User: A phenylalanine on one of the target's helices lies in the middle of the site, with lysines, an arginine and glutamates nearby. The target is an ABM domain-containing protein from Bdelloidea, possibly just one domain of it, and the design is a 65-residue minibinder.

Target sequence: MSSSTVVVVAHVYCRADQMENILSVLRTLTAATRTEPGCIKYDLHQDLSDEKHLTFIEEWENEEALKLHFRTEHFKHGNEQIQAASAKPVEIFKYKKLL

Starting binder: MSSELAMKIMDLFIIINRIMWEVFVKNGKLSPEEVKKEMDKVLEVFNYLFDLADELEEKEKKEKQ

Predicted structure:
């Protein structure tokens, strides 16, 4: 069986005074991530009810592609910067695409 | 064989990442540089675990030759 893609939903909860900084970090992270082999989708969204709640919706060709993403320097540095600017821990959920 | 081990390591990373925020970031006692230093120590362990998972996966492929 070919593997289904892996969908990732990541929630970032920015501190009020860090919005410009975190958006700058996320722009850089997004550009680098979109160049990765196996990255199908890597899109940032803003919650319409809470402007400080930002959500990545990602799609990766398989588990290997996602593992390699976790090992990149841009993920490691981006994660550190995001965590430092966050009012709550980042929440990351992985899904198997069913439909 | 699948990448089940790597997926479990990523699950553990996600859990530890939340705990690191609670310990190192929440109270604001550490500078950004100090937070990075502590997080780097944890990341070294995860790099080792991912390397082991890669080695095991490669060994299993060779055993199937």
């Amino acid at each position: 069986m070919s593997s289904s893609t892996v969908v990732v939903v990541a929630h970032v909860y920015c501190r009020a005074d860090q919005m410009e900084n975190i958006l700058s970090v996320l722009r850089t992270l997004t550009a680098a991530t979109r160049t990765e082999p196996g990255c199908i989708k890597y899109d940032l969204h803003q919650d319409l009810s809470d402007e400080k709640h930002l959500t990545f919706i990602e799609e990766w060709e398989n588990e290997e592609a996602l593992k390699l993403h976790f090992r990149t320097e841009h993920f490691k540095h981006g994660n550190e910067q995001i965590q430092a600017a966050s009012a709550k821990p980042v929440e990351i959920f992985k899904y198997k695409k069913l439909l | 064989m699948s990448s089940e081990l790597a997926m479990k390591i990523m699950d553990l990373f996600i859990i530890i990442n939340r705990i690191m925020w609670e310990v190192f970031v929440k109270n604001g006692k550490l500078s950004p540089e100090e937070v990075k230093k502590e997080m780097d120590k944890v990341l070294e362990v995860f790099n080792y675990l991912f390397d082991l998972a890669d080695e095991l996966e490669e060994k299993e492929k060779k055993e199937k030759q």

How do they meet?

Expert: That residue, target Phe70, touches Met10, Phe13 and Ile14 on the binder's first helix. Farther along, binder Trp21 rests against the target loop from Ser86 to Pro89. The binder's second helix runs past target Lys67, Arg71, Lys76 and Glu80. All structures and binding outcomes here are predictions, with no measured affinity behind them.

User: Call the best design so far the reference, and let each trial make substitutions in that binder. Leu43, on the second helix, lies against target Lys76. What does Leu43Tyr do?

Expert: It is predicted to be harmless, with no real gain, so the reference stays. The tyrosine keeps the Lys76 contact and hydrogen-bonds to the backbone of target Phe70, but the added bond brings no evident advantage.

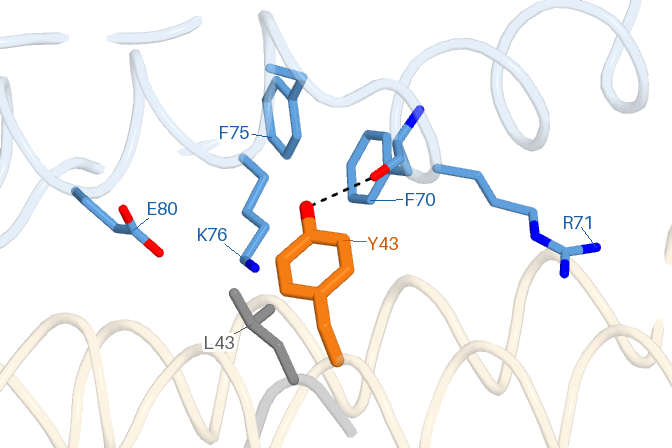
Leu43Tyr near target Phe70, Arg71 and Lys76, with the old side chain gray, the new one orange and target residues blue. In every panel, a dashed line is a polar contact in that particular model; a bond that most other predictions lack is treated as absent in the text.

User: One turn earlier, Met39 touches target Glu80 and Gln83. What about Met39Tyr?

Expert: This variant is predicted to bind more tightly and becomes the reference. Tyr39 keeps both contacts and adds a hydrogen bond to Gln83. A ring with a polar tip probably suits these neighbours, covering their carbon stems while bonding to an end group.

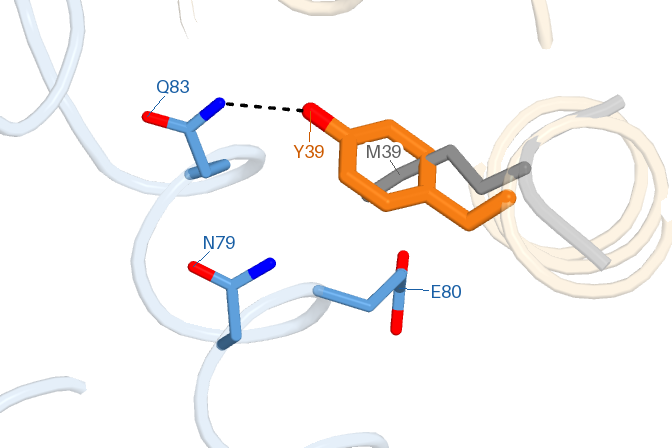
Met39Tyr with target Asn79, Glu80 and Gln83.

User: Phe50, also on the second helix, rests on target Lys67 and Arg71. How does Phe50Leu fare?

Expert: It scores far below the reference and is dropped. Leucine reaches the same residues, but binder Ala6 loses target Lys67 and binder Val25 loses target Ala84. The smaller side chain may let the binder settle differently, though the local contacts hardly explain so large a fall.

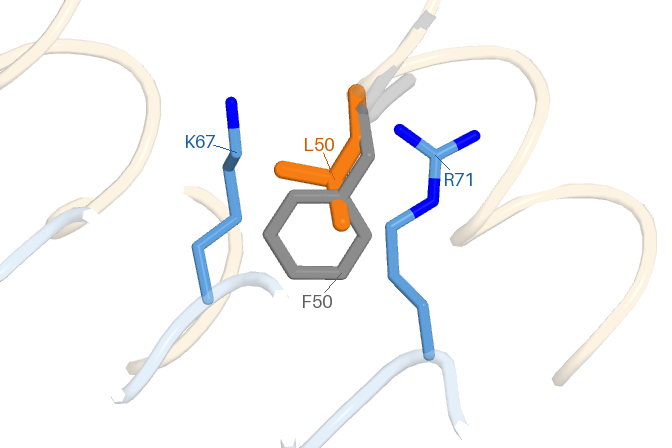
Phe50Leu with target Lys67 and Arg71.

User: Ser3, in the binder's opening loop, hydrogen-bonds to target Glu63. On the second helix, Val35 grazes Glu80 and Leu43 touches Lys76. What if Ser3Asn, Val35Tyr and Leu43Tyr come together?

Expert: The combination is predicted to bind more tightly, and all three enter the reference. Asn3 rests against Glu63, Tyr35 spreads over target Glu80, Gln83 and Ala84, and Tyr43 bonds to the backbone of Phe70 and Arg71. Binder Tyr39 now reaches the backbone of Lys76, while binder Asn17 lets go of Gln83. The row of tyrosines plausibly covers this face more fully, but no single substitution can take the credit.

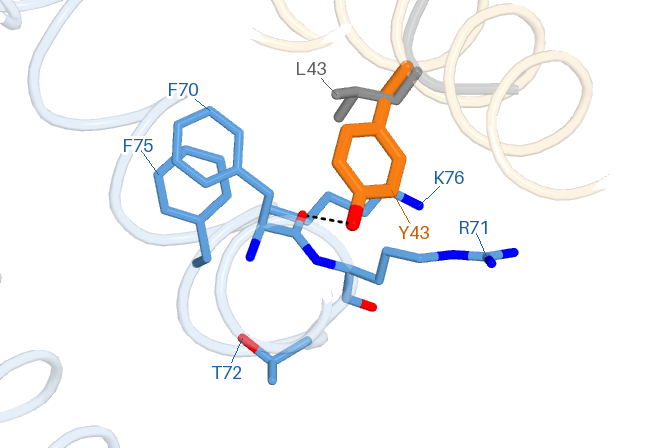
Leu43Tyr with target Phe70, Arg71, Thr72 and Lys76.

User: Tyr39 now lies on target Lys76 and Glu80, bonding to Asn79 and the Lys76 backbone. What happens with Tyr39Leu?

Expert: Predicted binding is weaker, so tyrosine stays. Leucine touches only Glu80, and binder Tyr43 loses its bonds to the target backbone, although Asn17 regains Gln83. Leucine probably lacks both the reach and the hydroxyl this spot favors.

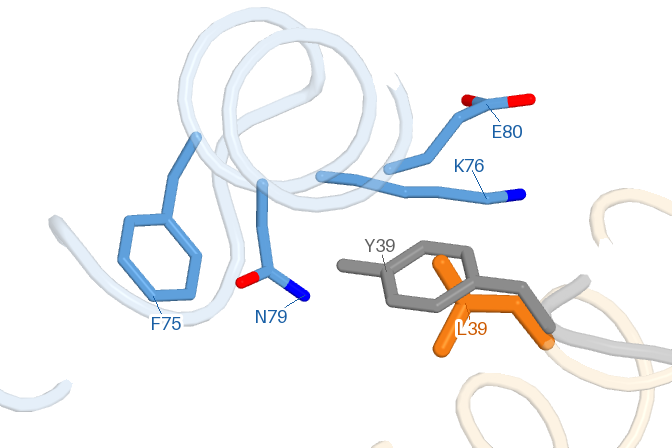
Tyr39Leu with target Lys76, Asn79 and Glu80.

User: Asn3 sits against target Glu63. What does reverting it with Asn3Ser do?

Expert: The reversal is predicted to be harmless, and the reference keeps Asn3. Serine only brushes Glu63. This suggests that the earlier combined gain owes more to the added tyrosines than to position 3.

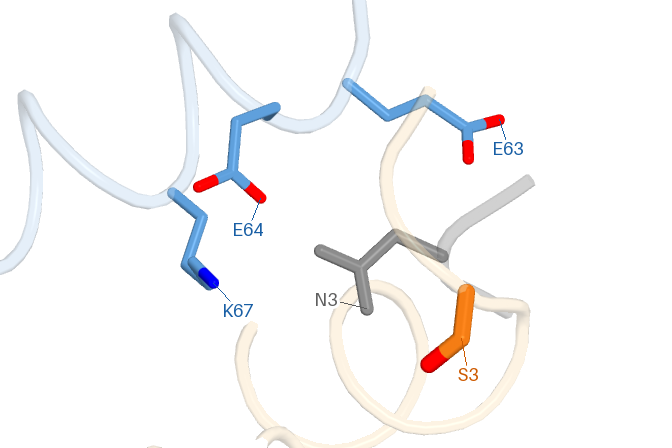
Asn3Ser with target Glu63, Glu64 and Lys67.

User: Asp51, on the second helix, forms a salt bridge with target Arg71. And Asp51Trp?

Expert: That is predicted to be very harmful and is discarded. Tryptophan finds no lasting contact with the target, and distant binder Trp21 loses its bond to the Ser86 backbone. The lost charge pair likely helps hold the whole binder in place.

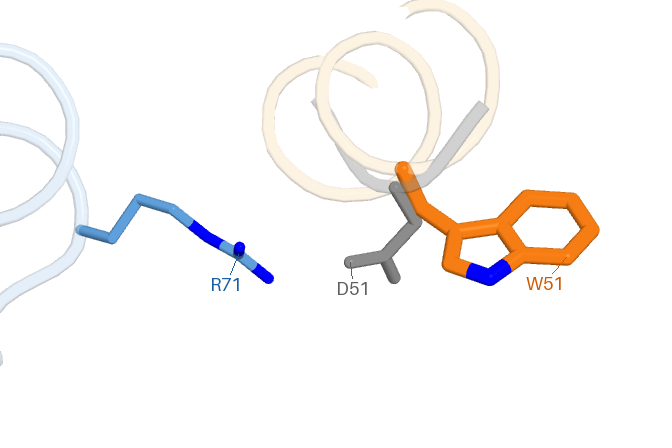
Asp51Trp with target Arg71.

User: Back to Tyr39 and its contacts with target Lys76, Asn79 and Glu80. How does Tyr39Met compare?

Expert: It scores below the reference, which keeps its tyrosine. Methionine touches only Glu80, and neighbouring binder residues slip: Tyr35 from Ala84, Lys36 from Glu80, and Tyr43 from the Arg71 backbone. As with leucine, a plain hydrophobic chain seems unable to replace the ring and hydroxyl.

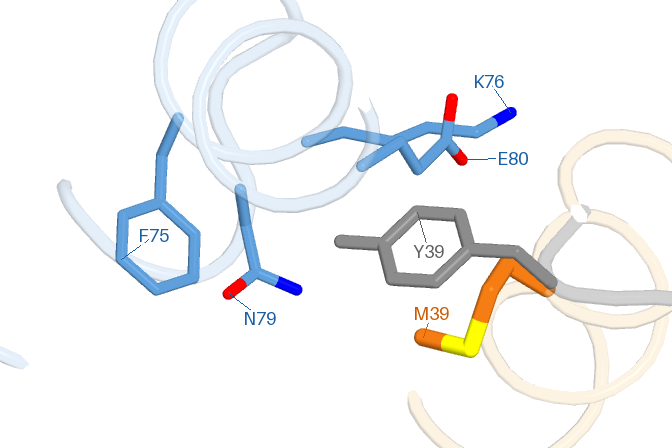
Tyr39Met with target Lys76, Asn79 and Glu80.

User: Asn47, midway along the second helix, hydrogen-bonds to target Arg71. What comes of Asn47Arg?

Expert: The variant is predicted to bind far more weakly and is set aside. It has no reliable placement on the target, so new contacts cannot be read. A longer side chain may not fit, and this one also brings positive charge beside Arg71.

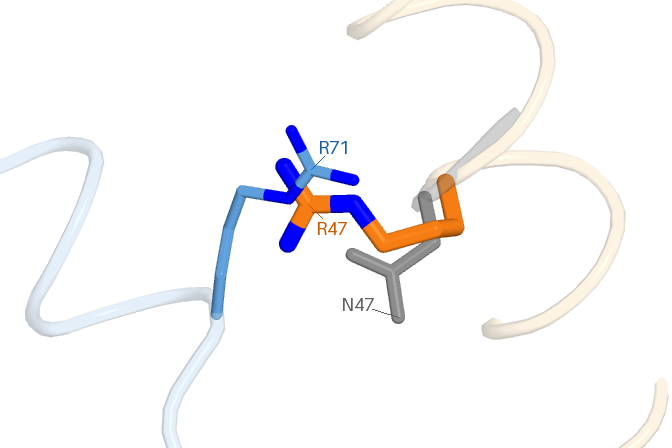
Asn47Arg overlaid on the earlier design's pose, with target Arg71.

User: On the same helix, Lys36 touches target Glu80, Asp51 pairs with Arg71, and Asp54 pairs with Lys67 and Arg71. What about Lys36Leu, Asp51Pro and Asp54Met together?

Expert: They score far below the reference, and none is kept. How the chains would meet becomes uncertain. Removing acids that face a basic patch and putting proline in a helix are both plausible causes, but the blame cannot be divided.

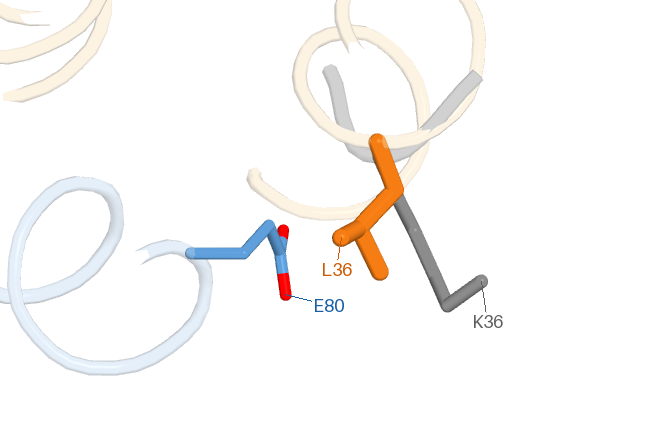
Lys36Leu overlaid on the earlier design's pose, with target Glu80.

User: What if the Asp51 that pairs with target Arg71 changes alone, through Asp51Gly?

Expert: Again the substitution is predicted to be very harmful, and Asp51 stays. No trustworthy complex emerges. Since a tiny replacement fares badly just as a bulky one does, the missing carboxylate is the likely common cause, though glycine may also loosen the helix.

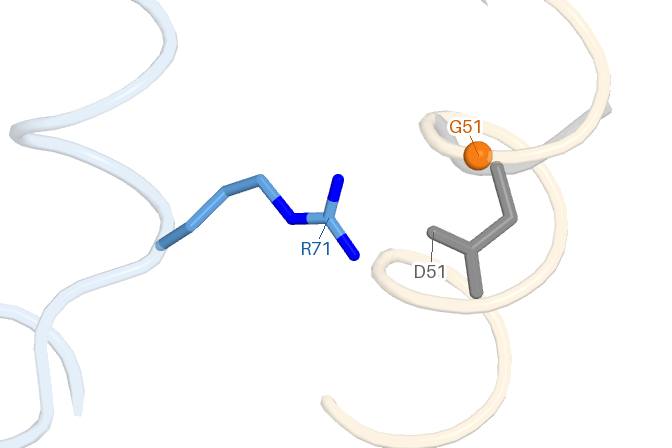
Asp51Gly overlaid on the earlier design's pose, with target Arg71.

User: Met1, at the binder's tip, has no persistent contact with the target. Does Met1Ala matter?

Expert: It scores level with the reference and is not adopted. Alanine stays clear of the target too, so this position probably contributes little.

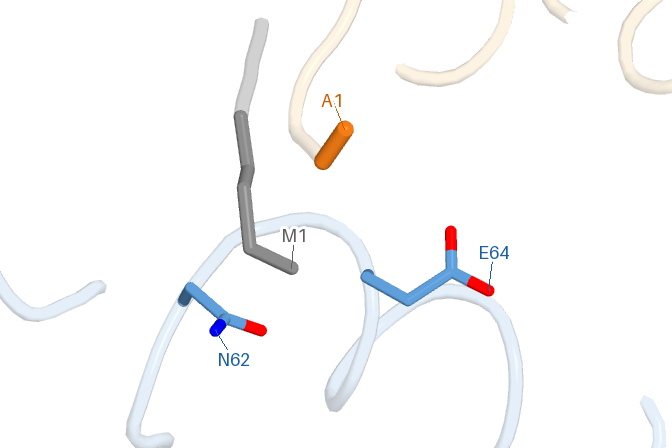
Met1Ala with target Asn62 and Glu64.

User: Asp11, on the first helix, makes a salt bridge with Lys94 on a target strand. What does Asp11Glu do?

Expert: Predicted binding is far weaker, so aspartate remains. The variant's position on the target is too uncertain to assign contacts. With the charge unchanged, the extra methylene may misplace the carboxylate, but that is only an inference.

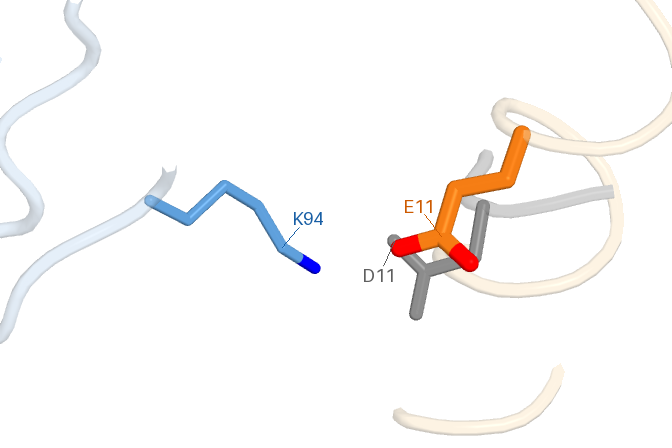
Asp11Glu with target Lys94.

User: Lys36 lies against target Glu80. How about Lys36Trp?

Expert: It scores far below the reference and is dropped, with no dependable binding arrangement. A flexible, positive side chain may suit the acidic Glu80 better than a hydrophobic one, and the large ring could also crowd the nearby tyrosines.

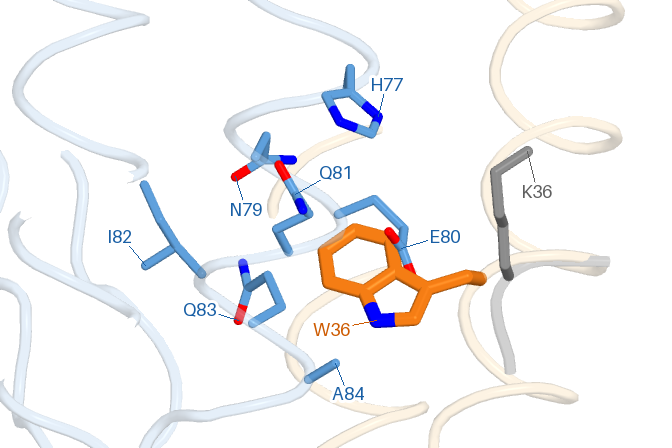
Lys36Trp overlaid on the earlier design's pose, with target Asn79, Glu80, Gln83 and Ala84.

User: Phe50 still rests on target Lys67 and Arg71. What does Phe50Leu do in the present reference?

Expert: This time it is predicted to bind more tightly, and Leu50 is carried forward. Leucine touches the same residues and nothing else shifts, so the contacts do not explain the gain. Since its earlier trial, the binder has acquired Asn3, Tyr35 and Tyr43. Perhaps the added tyrosines steady it enough for a smaller side chain to fit well. The same substitution can go either way depending on its surroundings.

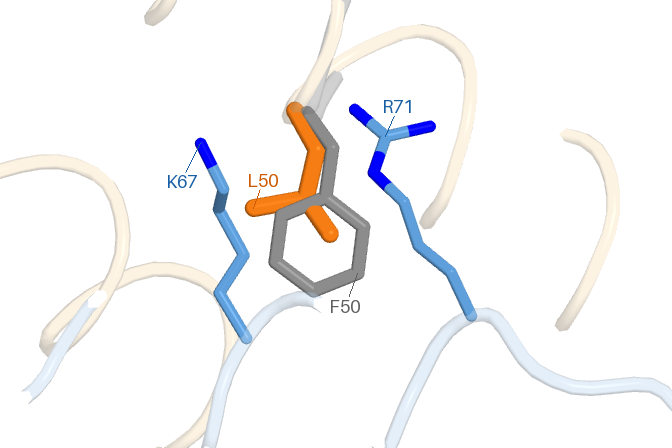
Phe50Leu with target Lys67 and Arg71.

User: Met10, on the first helix, touches target Leu66, Lys67 and Phe70. What about Met10Ile?

Expert: It is predicted to be harmless but no improvement, so Met10 stays. Isoleucine touches only Phe70, and binder Ile14 loses its own contact with that ring. Keeping a hydrophobic side chain against Phe70 may be enough here.

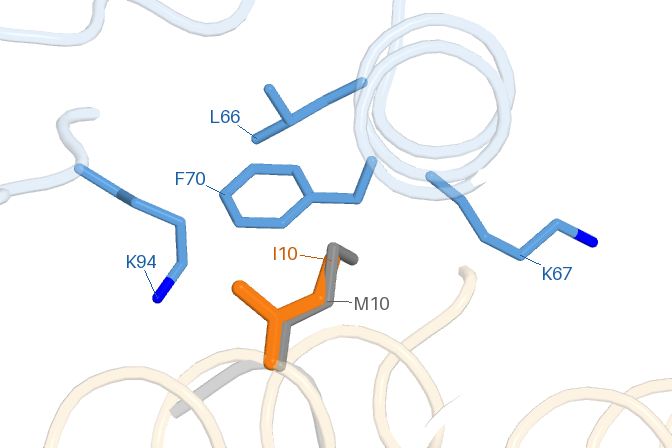
Met10Ile with target Leu66, Lys67 and Phe70.

User: Lys8 on the first helix and Lys59 on the second make no lasting target contact, while Asn47 bonds to Arg71. What do Lys8Glu, Asn47Gln and Lys59Arg do together?

Expert: The set is predicted to be very harmful and is left behind, as the binder has no convincing placement. Asn47Gln is the natural suspect, because it alters a contact and, like arginine, lengthens that side chain. The other substitutions could still contribute.

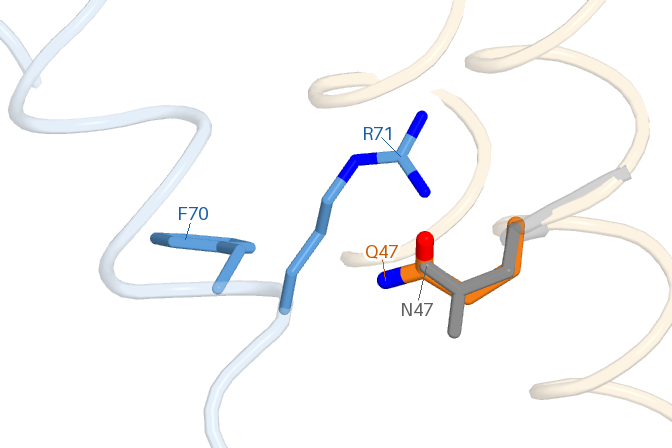
Asn47Gln overlaid on the earlier design's pose, with target Phe70 and Arg71.

User: Glu4, at the start of the first helix, only skims target Glu63. What is the effect of Glu4Lys?

Expert: It scores about even with the reference, which is unchanged. Lysine skims Glu63 just as lightly, probably too lightly for the reversed charge to count.

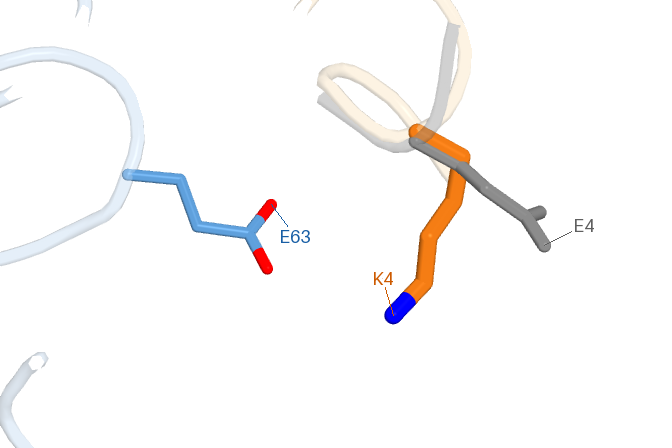
Glu4Lys with target Glu63.

User: Phe46, on the second helix, lies against target Phe70. And Phe46Pro?

Expert: The variant is predicted to bind far more weakly, so Phe46 is retained. No credible complex results. Proline removes an aromatic contact and cannot donate the backbone hydrogen bond a helix needs, and either could be responsible.

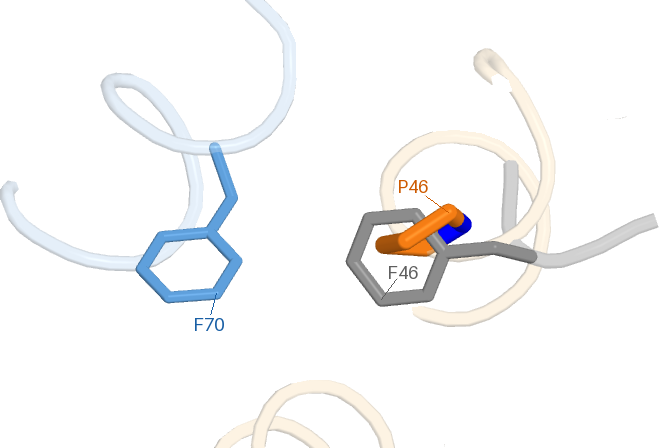
Phe46Pro overlaid on the earlier design's pose, with target Phe70.

User: Which design is best overall?

Expert: The one carrying Ser3Asn, Val35Tyr, Met39Tyr, Leu43Tyr and Phe50Leu. It scores far above the starting binder, and its interface is predicted with confidence.

Final binder: MSNELAMKIMDLFIIINRIMWEVFVKNGKLSPEEYKKEYDKVYEVFNYLLDLADELEEKEKKEKQ

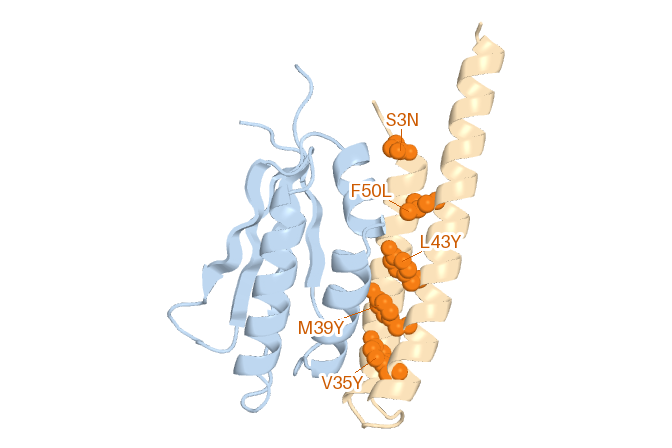
The whole final complex, with the target pale blue, the binder pale orange and side chains that differ from the start as orange spheres.

User: What does this target want from a binder?

Expert: The predictions favor hydrophobic cover for target Phe70, supplied by binder positions 10, 13, 14 and 46, with either methionine or isoleucine at 10. Binder Trp21 holds the loop from Ser86 to Pro89 in the models, though no trial changes it.

Along the target helices from Phe70 to Ala84, they favor tyrosines that both cover surface and offer hydrogen bonds. The evidence is clearest at binder position 39, while 35 and 43 gain only as part of a group. Position 50 takes a hydrophobic residue against target Lys67 and Arg71, with leucine preferred only once that group is present.

Around this core, they favor short polar partners for the target's basic residues: Asp11 for Lys94, and Asn47 and Asp51 for Arg71. Asp54 also pairs with Lys67 and Arg71 but is never changed alone. Lysine is favored at 36, beside target Glu80, while binder positions 1, 3 and 4 tolerate the changes tried.

The predictions weigh against lengthening the side chains at 11 or 47, removing the acid at 51, putting tryptophan at 36, replacing Tyr39 with a plain hydrophobic residue, and placing proline in the second helix.